Side-chain substitutions in a nanobody directed at a gamma-glutamylcyclotransferase-like protein

The starting design is a nanobody (VHH) of 113 residues that lies against a largely helical face of its target, a gamma-glutamylcyclotransferase-like protein from Enteropneusta, represented by what may be a single domain. All structures and binding effects described here are computed predictions, not measurements.

Target sequence: MAESFLYFGFASNLLKERIGVRCPEAKFRTIATLKDYKVVFRNPSTPNHEGIWHGATATIVPSTGGIVWGAVWEIGNEYLDALNREDFVDKGVFRNFEVTVMTPDNKPLKCCCFQMCDPLPEPGFPSPHYLSVIVDGAIQRGLPEDYIAALKATPDNGYQGKVNVMDDIVKNKTK

Starting nanobody sequence: QVQLQESGGGLVQAGGSLRLSCAASGNFPINFFTGWYRQAPGKEREFVAAIFYFGILYYADSVKGRFTISRDNAKNTVYLQMNSLKPEDTAVYYCASLSLDYWGQGTQVTVSS

The two are predicted to dock like this:
Amino acid sequence: MAESFLYFGFASNLLKERIGVRCPEAKFRTIATLKDYKVVFRNPSTPNHEGIWHGATATIVPSTGGIVWGAVWEIGNEYLDALNREDFVDKGVFRNFEVTVMTPDNKPLKCCCFQMCDPLPEPGFPSPHYLSVIVDGAIQRGLPEDYIAALKATPDNGYQGKVNVMDDIVKNKTK
Amino acid sequence: QVQLQESGGGLVQAGGSLRLSCAASGNFPINFFTGWYRQAPGKEREFVAAIFYFGILYYADSVKGRFTISRDNAKNTVYLQMNSLKPEDTAVYYCASLSLDYWGQGTQVTVSS
Repeated sequence: MAESFLYFGFASNLLKERIGVRCPEAKFRTIATLKDYKVVFRNPSTPNHEGIWHGATATIVPSTGGIVWGAVWEIGNEYLDALNREDFVDKGVFRNFEVTVMTPDNKPLKCCCFQMCDPLPEPGFPSPHYLSVIVDGAIQRGLPEDYIAALKATPDNGYQGKVNVMDDIVKNKTK
Repeated sequence: QVQLQESGGGLVQAGGSLRLSCAASGNFPINFFTGWYRQAPGKEREFVAAIFYFGILYYADSVKGRFTISRDNAKNTVYLQMNSLKPEDTAVYYCASLSLDYWGQGTQVTVSS
């Protein structure tokens, strides 16, 4: 039996310090693209408080001609439940599905990926905290400069309060 | 390659103040995440303060109200103003970026009682 799986992260899990909170032994393999999709931001589906990021979070939707850049991580099977809980798969918020992504040297990889369930929540804006983690992750992974520029141009919701996830991320930098 | 250089450490009496600087060299603008961390002898490195790309500020509970982080984009430098210093603040202070995977040499801060 395989003891690990490949995971395609395109949002906050681009950042080593973020994915490492749940999956401490995640191994970065490569950057890759998912064709005919785009990233959109949607409000949390069941929030009193706008979710753990205090703003909309990323999902992918079909988009002919679109390209999503992301990171491929190798993750031990023991961490699959932690990833599912992060995206509330057992509550029907996100679904786990298989995608085929392409490496820069044109090799296909089959990866686990998460997508919000239909019907999608209303469009919304990410918090500056969430967007910062995505941008820093994209830089850390070495995604193309024009893709990073587009991420930076994403409007945010101006929330300036506490986001508890950020405490975990800054602490994980020391490890 | 980009380097982050810490400076401004030294010896100071309890209750005193110091200002640390973190200057970026190379082609890396310091307007991305920049954080201060510290390590006292025999202890693990711990988070102190950070400024994120969009200007959001974070502080460890132990330094809130006493330390202030700021950024000068024109000088490509991040500052940590440390006021009301206590002997417990004695440590080597490091600046770091989430965009880069390394630690510098740090700058020593010693607070005498």

Residues are numbered sequentially along each chain, without an antibody numbering scheme. The nanobody's CDR2 covers the target around P128, H129 and S132 and extends to K152 and M166. CDR1 touches target I139, K152 and V170, while CDR3 lies by target D136, Q140 and K173. The framework also takes part, with Y37, R45, F47 and W103 meeting the target helix that carries V170, K173 and T174. Each candidate is made from, and compared with, the best design so far, called the parent.

(1) The first candidate is F52→W/S99→A. In the starting design, F52 of CDR2 rests against target S132 and M166, and S99 of CDR3 hydrogen-bonds to target D136 and touches I139. The candidate is expected to be a stronger binder and becomes the parent. W52 keeps the old contacts and also reaches target V133 and V170. A99 stays on I139 but gives up the bond to D136, which now pairs with the backbone of nanobody F33. The larger indole plausibly fills the space between the target helices better, although the two substitutions cannot be credited separately.

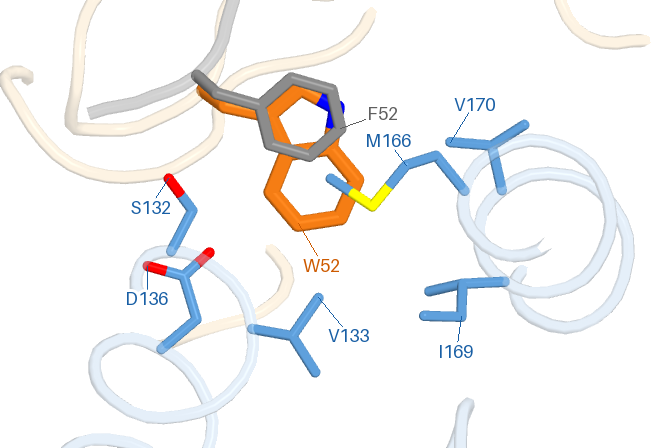
F52→W among target S132, V133, M166 and V170, with the old side chain gray, the new one orange and target residues blue. These views use one predicted model apiece and draw its polar contacts as dashes; the description keeps to bonds found in a majority of the models.

(2) S97→E/A99→V alters CDR3, where the backbone of S97 bonds to target K173 and A99 touches target I139. A much weaker binder is expected, and the parent is kept. The candidate cannot be placed reliably on the target, so its contacts offer no explanation. A branched valine may crowd position 99, but the glutamate cannot be excluded as a cause.

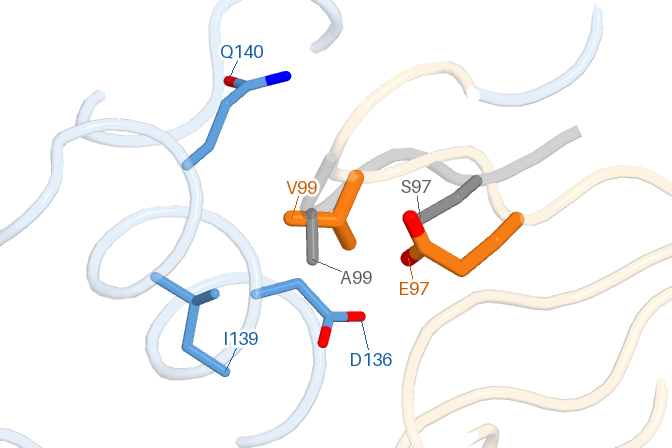
S97→E/A99→V, with target D136, I139 and Q140.

(3) I56→V shortens a CDR2 side chain that lies on target P128 and H129. The candidate is expected to bind about as well as the parent and is not adopted. Valine touches the same residues, which suggests that the extra carbon of isoleucine contributes little.

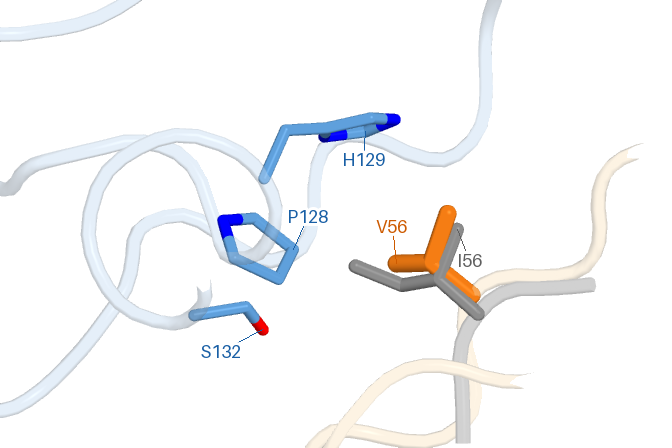
I56→V beside target P128, H129 and S132.

(4) Y53→R/I56→G replaces the CDR2 residues that meet target K152 and the P128–H129 patch, respectively. This candidate is expected to be a far weaker binder and is discarded. Neither new residue holds a consistent contact, and the nanobody also loses the bond from F33 to target D136 and the contact of W52 with target V133. Arginine would bring a positive charge toward a lysine, while glycine removes a nonpolar side chain and may loosen the loop. Either could be responsible.

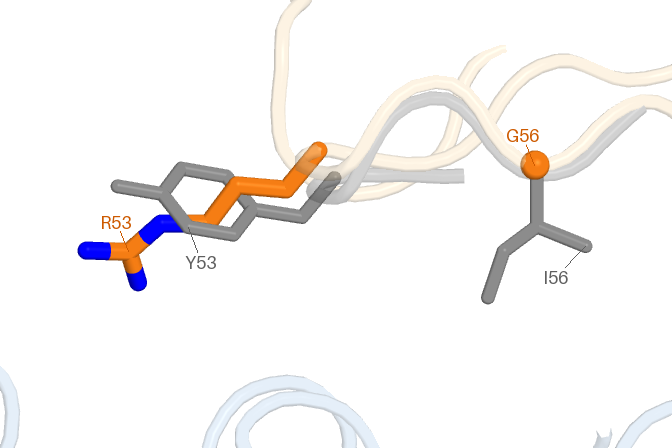
Y53→R/I56→G, with the old binder laid onto the new pose and no target residue close enough to be drawn.

(5) F54→M exchanges the CDR2 ring that sits against target P128, L131 and S132 for a flexible thioether chain. The result is expected to be a weaker binder, so F54 stays. Methionine retains P128 and forms a backbone hydrogen bond to S132, but no longer touches L131. A flat, rigid ring probably covers this part of the helix more completely.

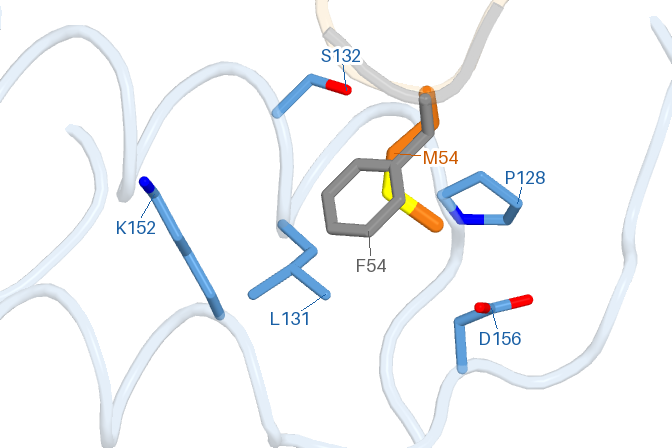
F54→M near target P128, L131, S132 and K152.

(6) F33→S acts on CDR1, where the phenylalanine touches target V170 and bonds through its backbone to target D136. Here a stronger binder is expected, and the candidate becomes the parent. Serine gives up V170 and bonds to D136 with its side chain. Elsewhere, nanobody Y53 gains target V135 and the F54 backbone bonds to target S132, although W52 loses target V133. A small hydroxyl group suits a neighbouring carboxylate, and removing the ring may also let the loops settle differently.

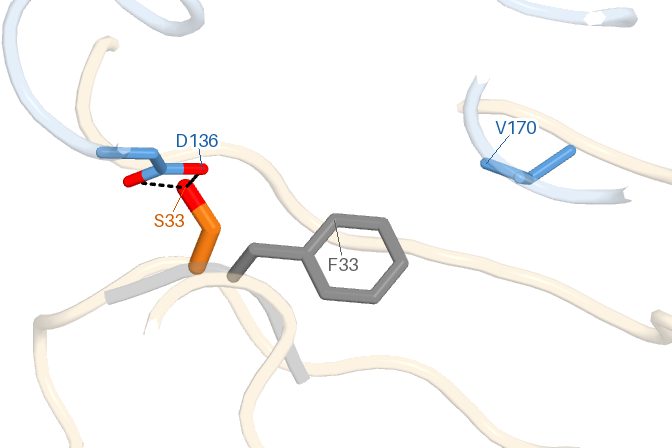
F33→S with target D136 and V170.

(7) Y53→W enlarges the CDR2 aromatic residue that now touches target V135 and K152. The candidate is expected to be a much weaker binder and is set aside. Tryptophan keeps only K152, and the adjacent F54 loses both its backbone bond to target S132 and its own contact with K152. The indole seems to disturb the seating of the loop, a cost that new salt bridges from nanobody D101 to target K16 and K173 evidently do not repay.

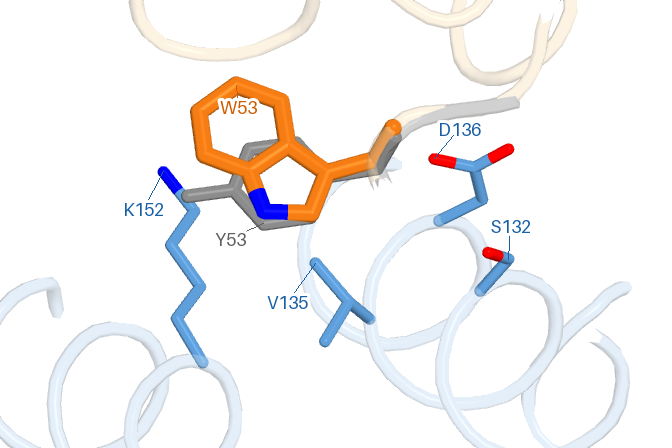
Y53→W with target S132, V135, D136 and K152.

(8) L98→K puts a charge at a CDR3 position that only grazes target L15, E17, D136, Q140 and K173. The prediction is for a far weaker binder, and leucine is retained. K98 touches target V170 and bonds to Q140 through its backbone, but forms no salt bridge. Its neighbours S97 and A99 lose their backbone bonds to K173 and Q140, respectively, and framework R45 leaves target T174. The leucine may therefore help to position CDR3 despite its light contact.

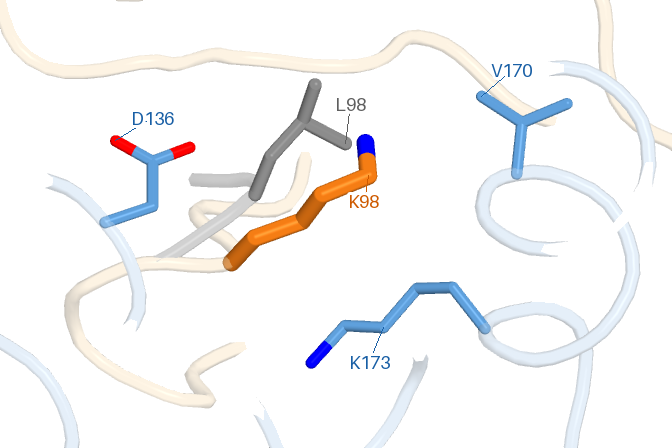
L98→K with target D136, V170 and K173.

(9) L98→V replaces the same lightly touching leucine with a shorter, still nonpolar side chain. This too is expected to be a much weaker binder, and the parent stands. Valine skims most of the same target residues, but framework Y37 loses its hydrogen bond to the backbone of target V170, and R45 again leaves T174. Since both replacements disturb contacts elsewhere, the shape of leucine probably matters, and hydrophobicity alone is not enough.

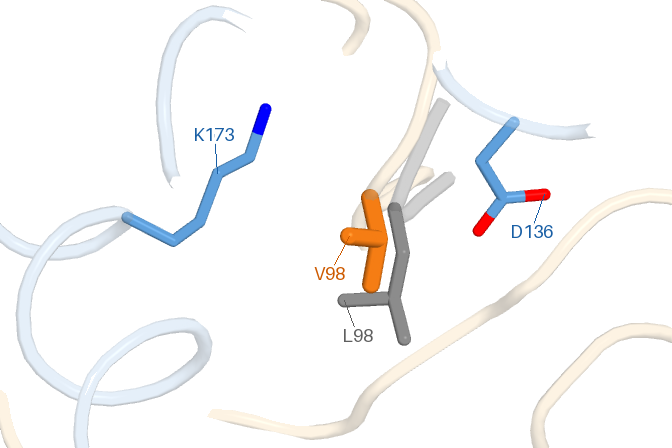
L98→V with target D136 and K173.

(10) F32→Y adds a hydroxyl to the CDR1 ring that touches target I139. Binding is expected to be essentially unchanged, and the substitution is not carried forward. Tyrosine keeps the I139 contact, and its hydroxyl finds no partner on the target. A salt bridge appears between nanobody D101 and target K173 without evident benefit.

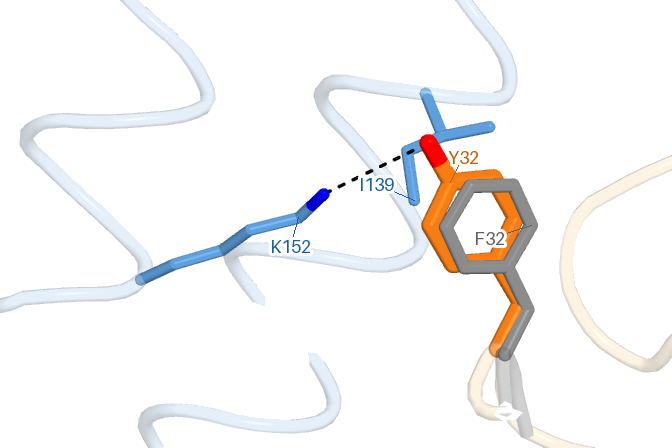
F32→Y near target I139 and K152.

(11) I56→V/Y58→N changes CDR2, where I56 lies on target P128 and H129, and Y58 touches target M166 and D167 while bonding to the backbone of V163. The candidate is expected to be a stronger binder and takes over as parent. V56 keeps its contacts, N58 hydrogen-bonds to D167, and W52 now touches target V133 and D136. Because I56→V alone was neutral in an earlier parent, Y58→N is the likelier source of the gain. A short amide can donate a hydrogen bond to the aspartate and may leave W52 more room to settle.

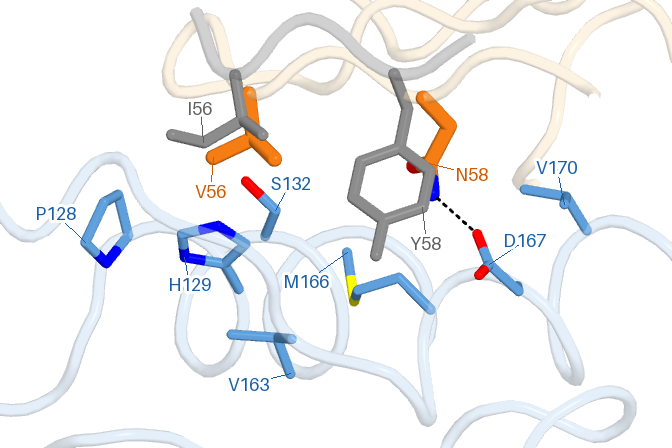
I56→V/Y58→N with target P128, H129, V163, M166 and D167.

(12) F54→Y/A99→F involves both CDR2 and CDR3. F54 touches target P128, L131, S132, V135 and K152, while A99 touches target D136 and I139 and bonds through its backbone to Q140. A far weaker binder is expected, and neither substitution is kept. Y54 bonds to the backbone of K152 but loses V135. F99 leaves I139 for target L15, E17 and I169, and framework R45 loses target T174. The bulky ring may displace CDR3, though the tyrosine could share the blame.

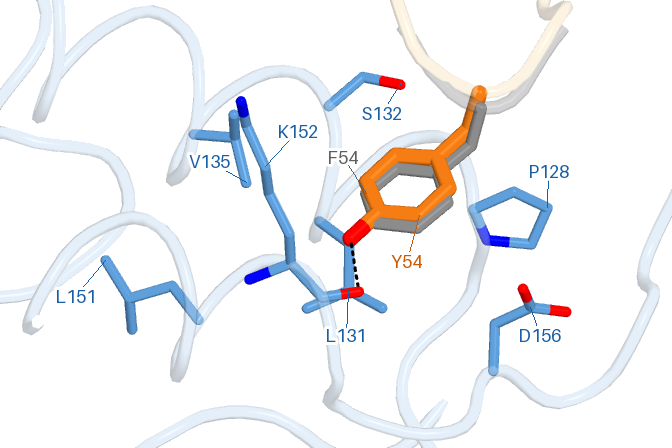
F54→Y with target P128, L131, S132, V135 and K152.

(13) S97→D introduces an acid at the CDR3 position whose backbone bonds to target K173. The candidate is expected to be neither a stronger nor a weaker binder, and the parent is unchanged. The backbone bond persists and the carboxylate forms no salt bridge, so the side chain appears to play little part.

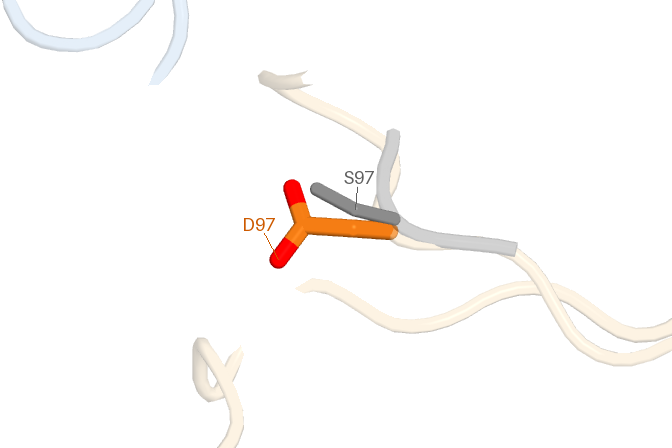
S97→D, with no target residue close enough to be drawn.

(14) S33→M/L100→I replaces the CDR1 serine bonded to target D136 and the CDR3 leucine that touches target I139 and bonds through its backbone to K173. Predicted binding stays at about the parent's level, and the pair is not adopted. M33 bonds to D136 through its backbone, while I100 has no lasting contact. New contacts from nanobody Y37, A96 and L98 to target V170, K173 and L15, respectively, may offset the losses. The serine hydroxyl is apparently not indispensable.

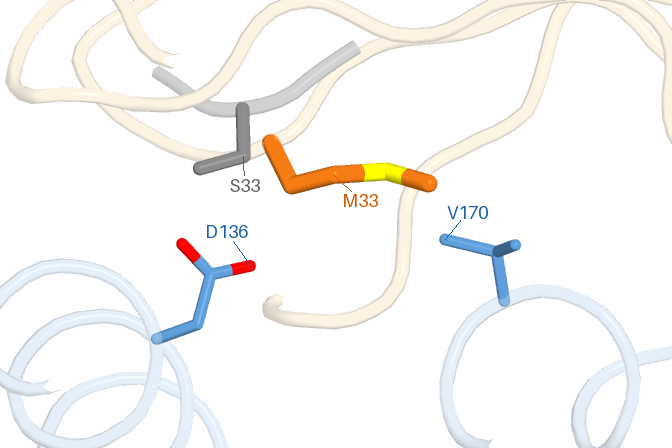
S33→M with target D136 and V170.

(15) F54→Y/N58→F alters the CDR2 ring that spans target P128 to K152 and the asparagine bonded to target D167. The candidate is expected to be a much weaker binder and is dropped. Y54 hydrogen-bonds to the target backbone at L151, K152 and T154, but again loses V135. F58 touches target M166, D167 and V170 without a hydrogen bond, and W52 loses target V133. Restoring a ring at 58 may undo the earlier gain. However, both candidates containing Y54 fare badly, so its hydroxyl, which would shed water to make those bonds, is also suspect.

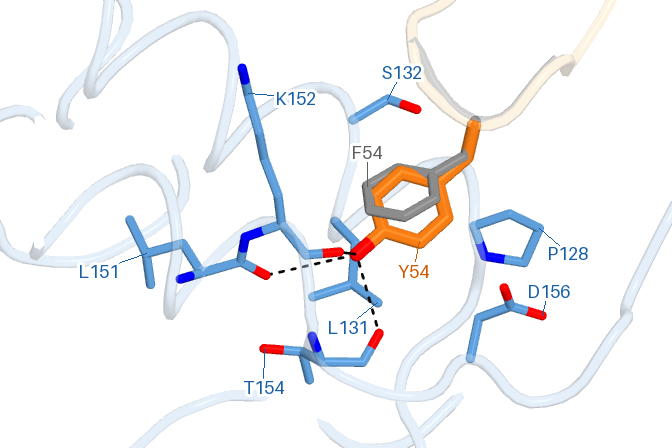
F54→Y with target L131, L151, K152, T154 and D156.

(16) S33→H/V56→L enlarges the CDR1 residue bonded to target D136 and the CDR2 residue lying on target P128 and H129. The expectation is a weaker binder, so the parent remains. H33 bonds to D136 through its backbone, and L56 keeps the contacts of valine. Nearby, W52 loses target I169, and F54 loses target V135 and its bond to S132. Either substitution could be nudging these aromatic residues out of place.

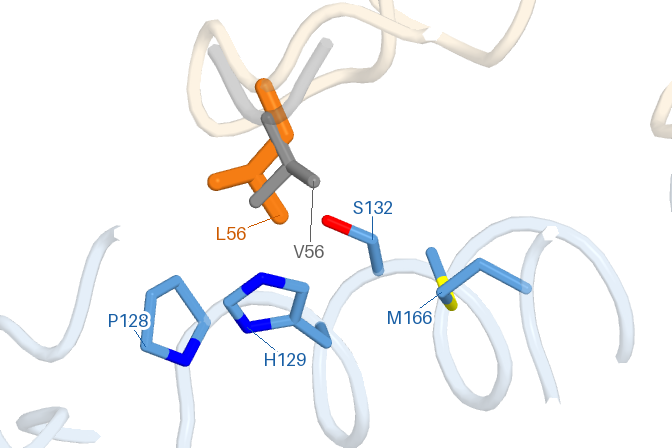
V56→L with target P128, H129, S132 and M166.

(17) S33→G/N58→A trims the side chains that hydrogen-bond to target D136 and D167, respectively. This is expected to give a far weaker binder, and it is not kept. G33 bonds to D136 through its backbone, but A58 makes no persistent contact. W52 gains a hydrogen bond to D136 while losing its packing against that residue and against target V133 and I169. The loss of the D167 bond and the poorer seating of the tryptophan are plausible causes, though neither substitution is tested alone.

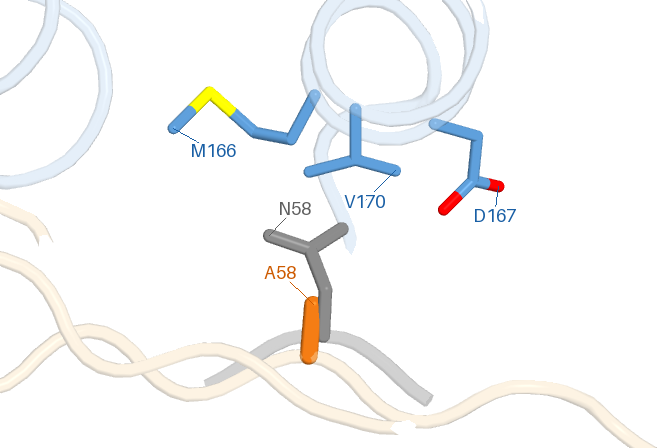
N58→A with target M166, D167 and V170.

(18) S97→L places a nonpolar side chain on the CDR3 residue whose backbone bonds to target K173. An equally strong binder is expected, and serine is retained. Leucine preserves the backbone bond and adds no contact. Tolerance of both aspartate and leucine here suggests in hindsight that A99→V was the more damaging substitution in candidate 2, although glutamate was never tried alone.

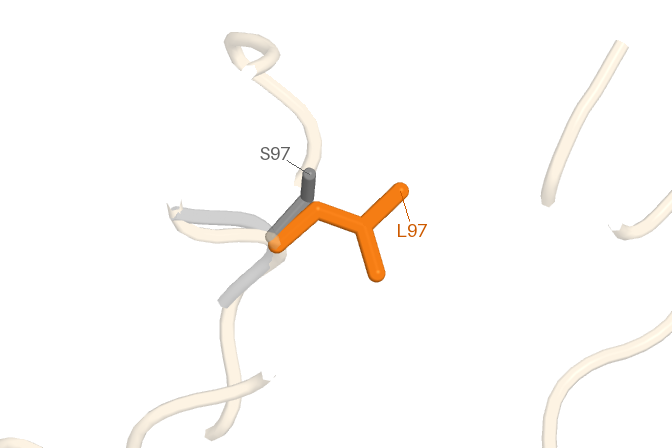
S97→L, with no target residue close enough to be drawn.

The best design overall is candidate 11, which carries F33→S/F52→W/I56→V/Y58→N/S99→A. It is expected to be a much stronger binder than the starting design, and its interface is modelled with confidence.

Final nanobody sequence: QVQLQESGGGLVQAGGSLRLSCAASGNFPINFSTGWYRQAPGKEREFVAAIWYFGVLNYADSVKGRFTISRDNAKNTVYLQMNSLKPEDTAVYYCASLALDYWGQGTQVTVSS

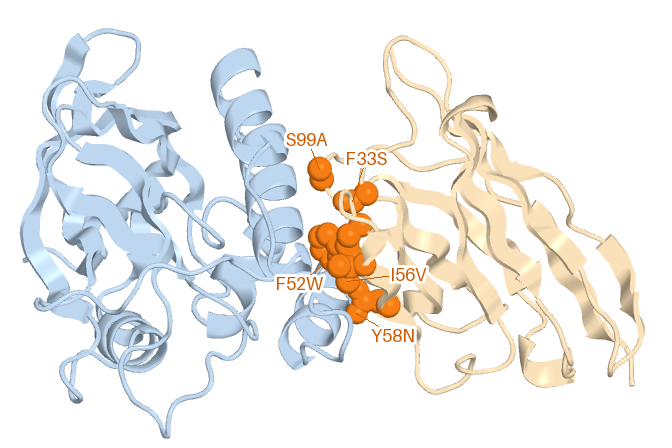
The whole final complex, with the target pale blue, the binder pale orange and the side chains that differ from the start as orange spheres.

The predictions favor a binder whose CDR2 lays aromatic rings against the target helices. Tryptophan at 52 spans target S132, V133, D136, M166, I169 and V170, phenylalanine at 54 covers target P128, L131, S132, V135 and K152, and tyrosine at 53 rests on K152. Valine or isoleucine serves at 56, over target P128 and H129. Beside these, small hydrogen-bond donors suit the target's aspartates: asparagine at 58 for D167 and, less strictly, serine at 33 for D136.

In CDR3, the predictions favor leucine at 98 and probably a small residue such as alanine at 99, with the backbone bonding to target Q140 and K173. Framework Y37, R45, F47 and W103 complete the interface along target V170, K173 and T174. Position 97 accepts aspartate or leucine, and position 32 accepts tyrosine, without predicted gain. The substitutions most clearly to avoid are tryptophan at 53, methionine at 54, and lysine or valine at 98. Arginine at 53, tyrosine at 54, glycine or leucine at 56, histidine or glycine at 33, alanine or phenylalanine at 58, and larger residues at 99 are disfavored with less certainty, having appeared only in pairs. Added hydrogen bonds or salt bridges bring no dependable gain in predicted binding, particularly when the existing packing is disturbed.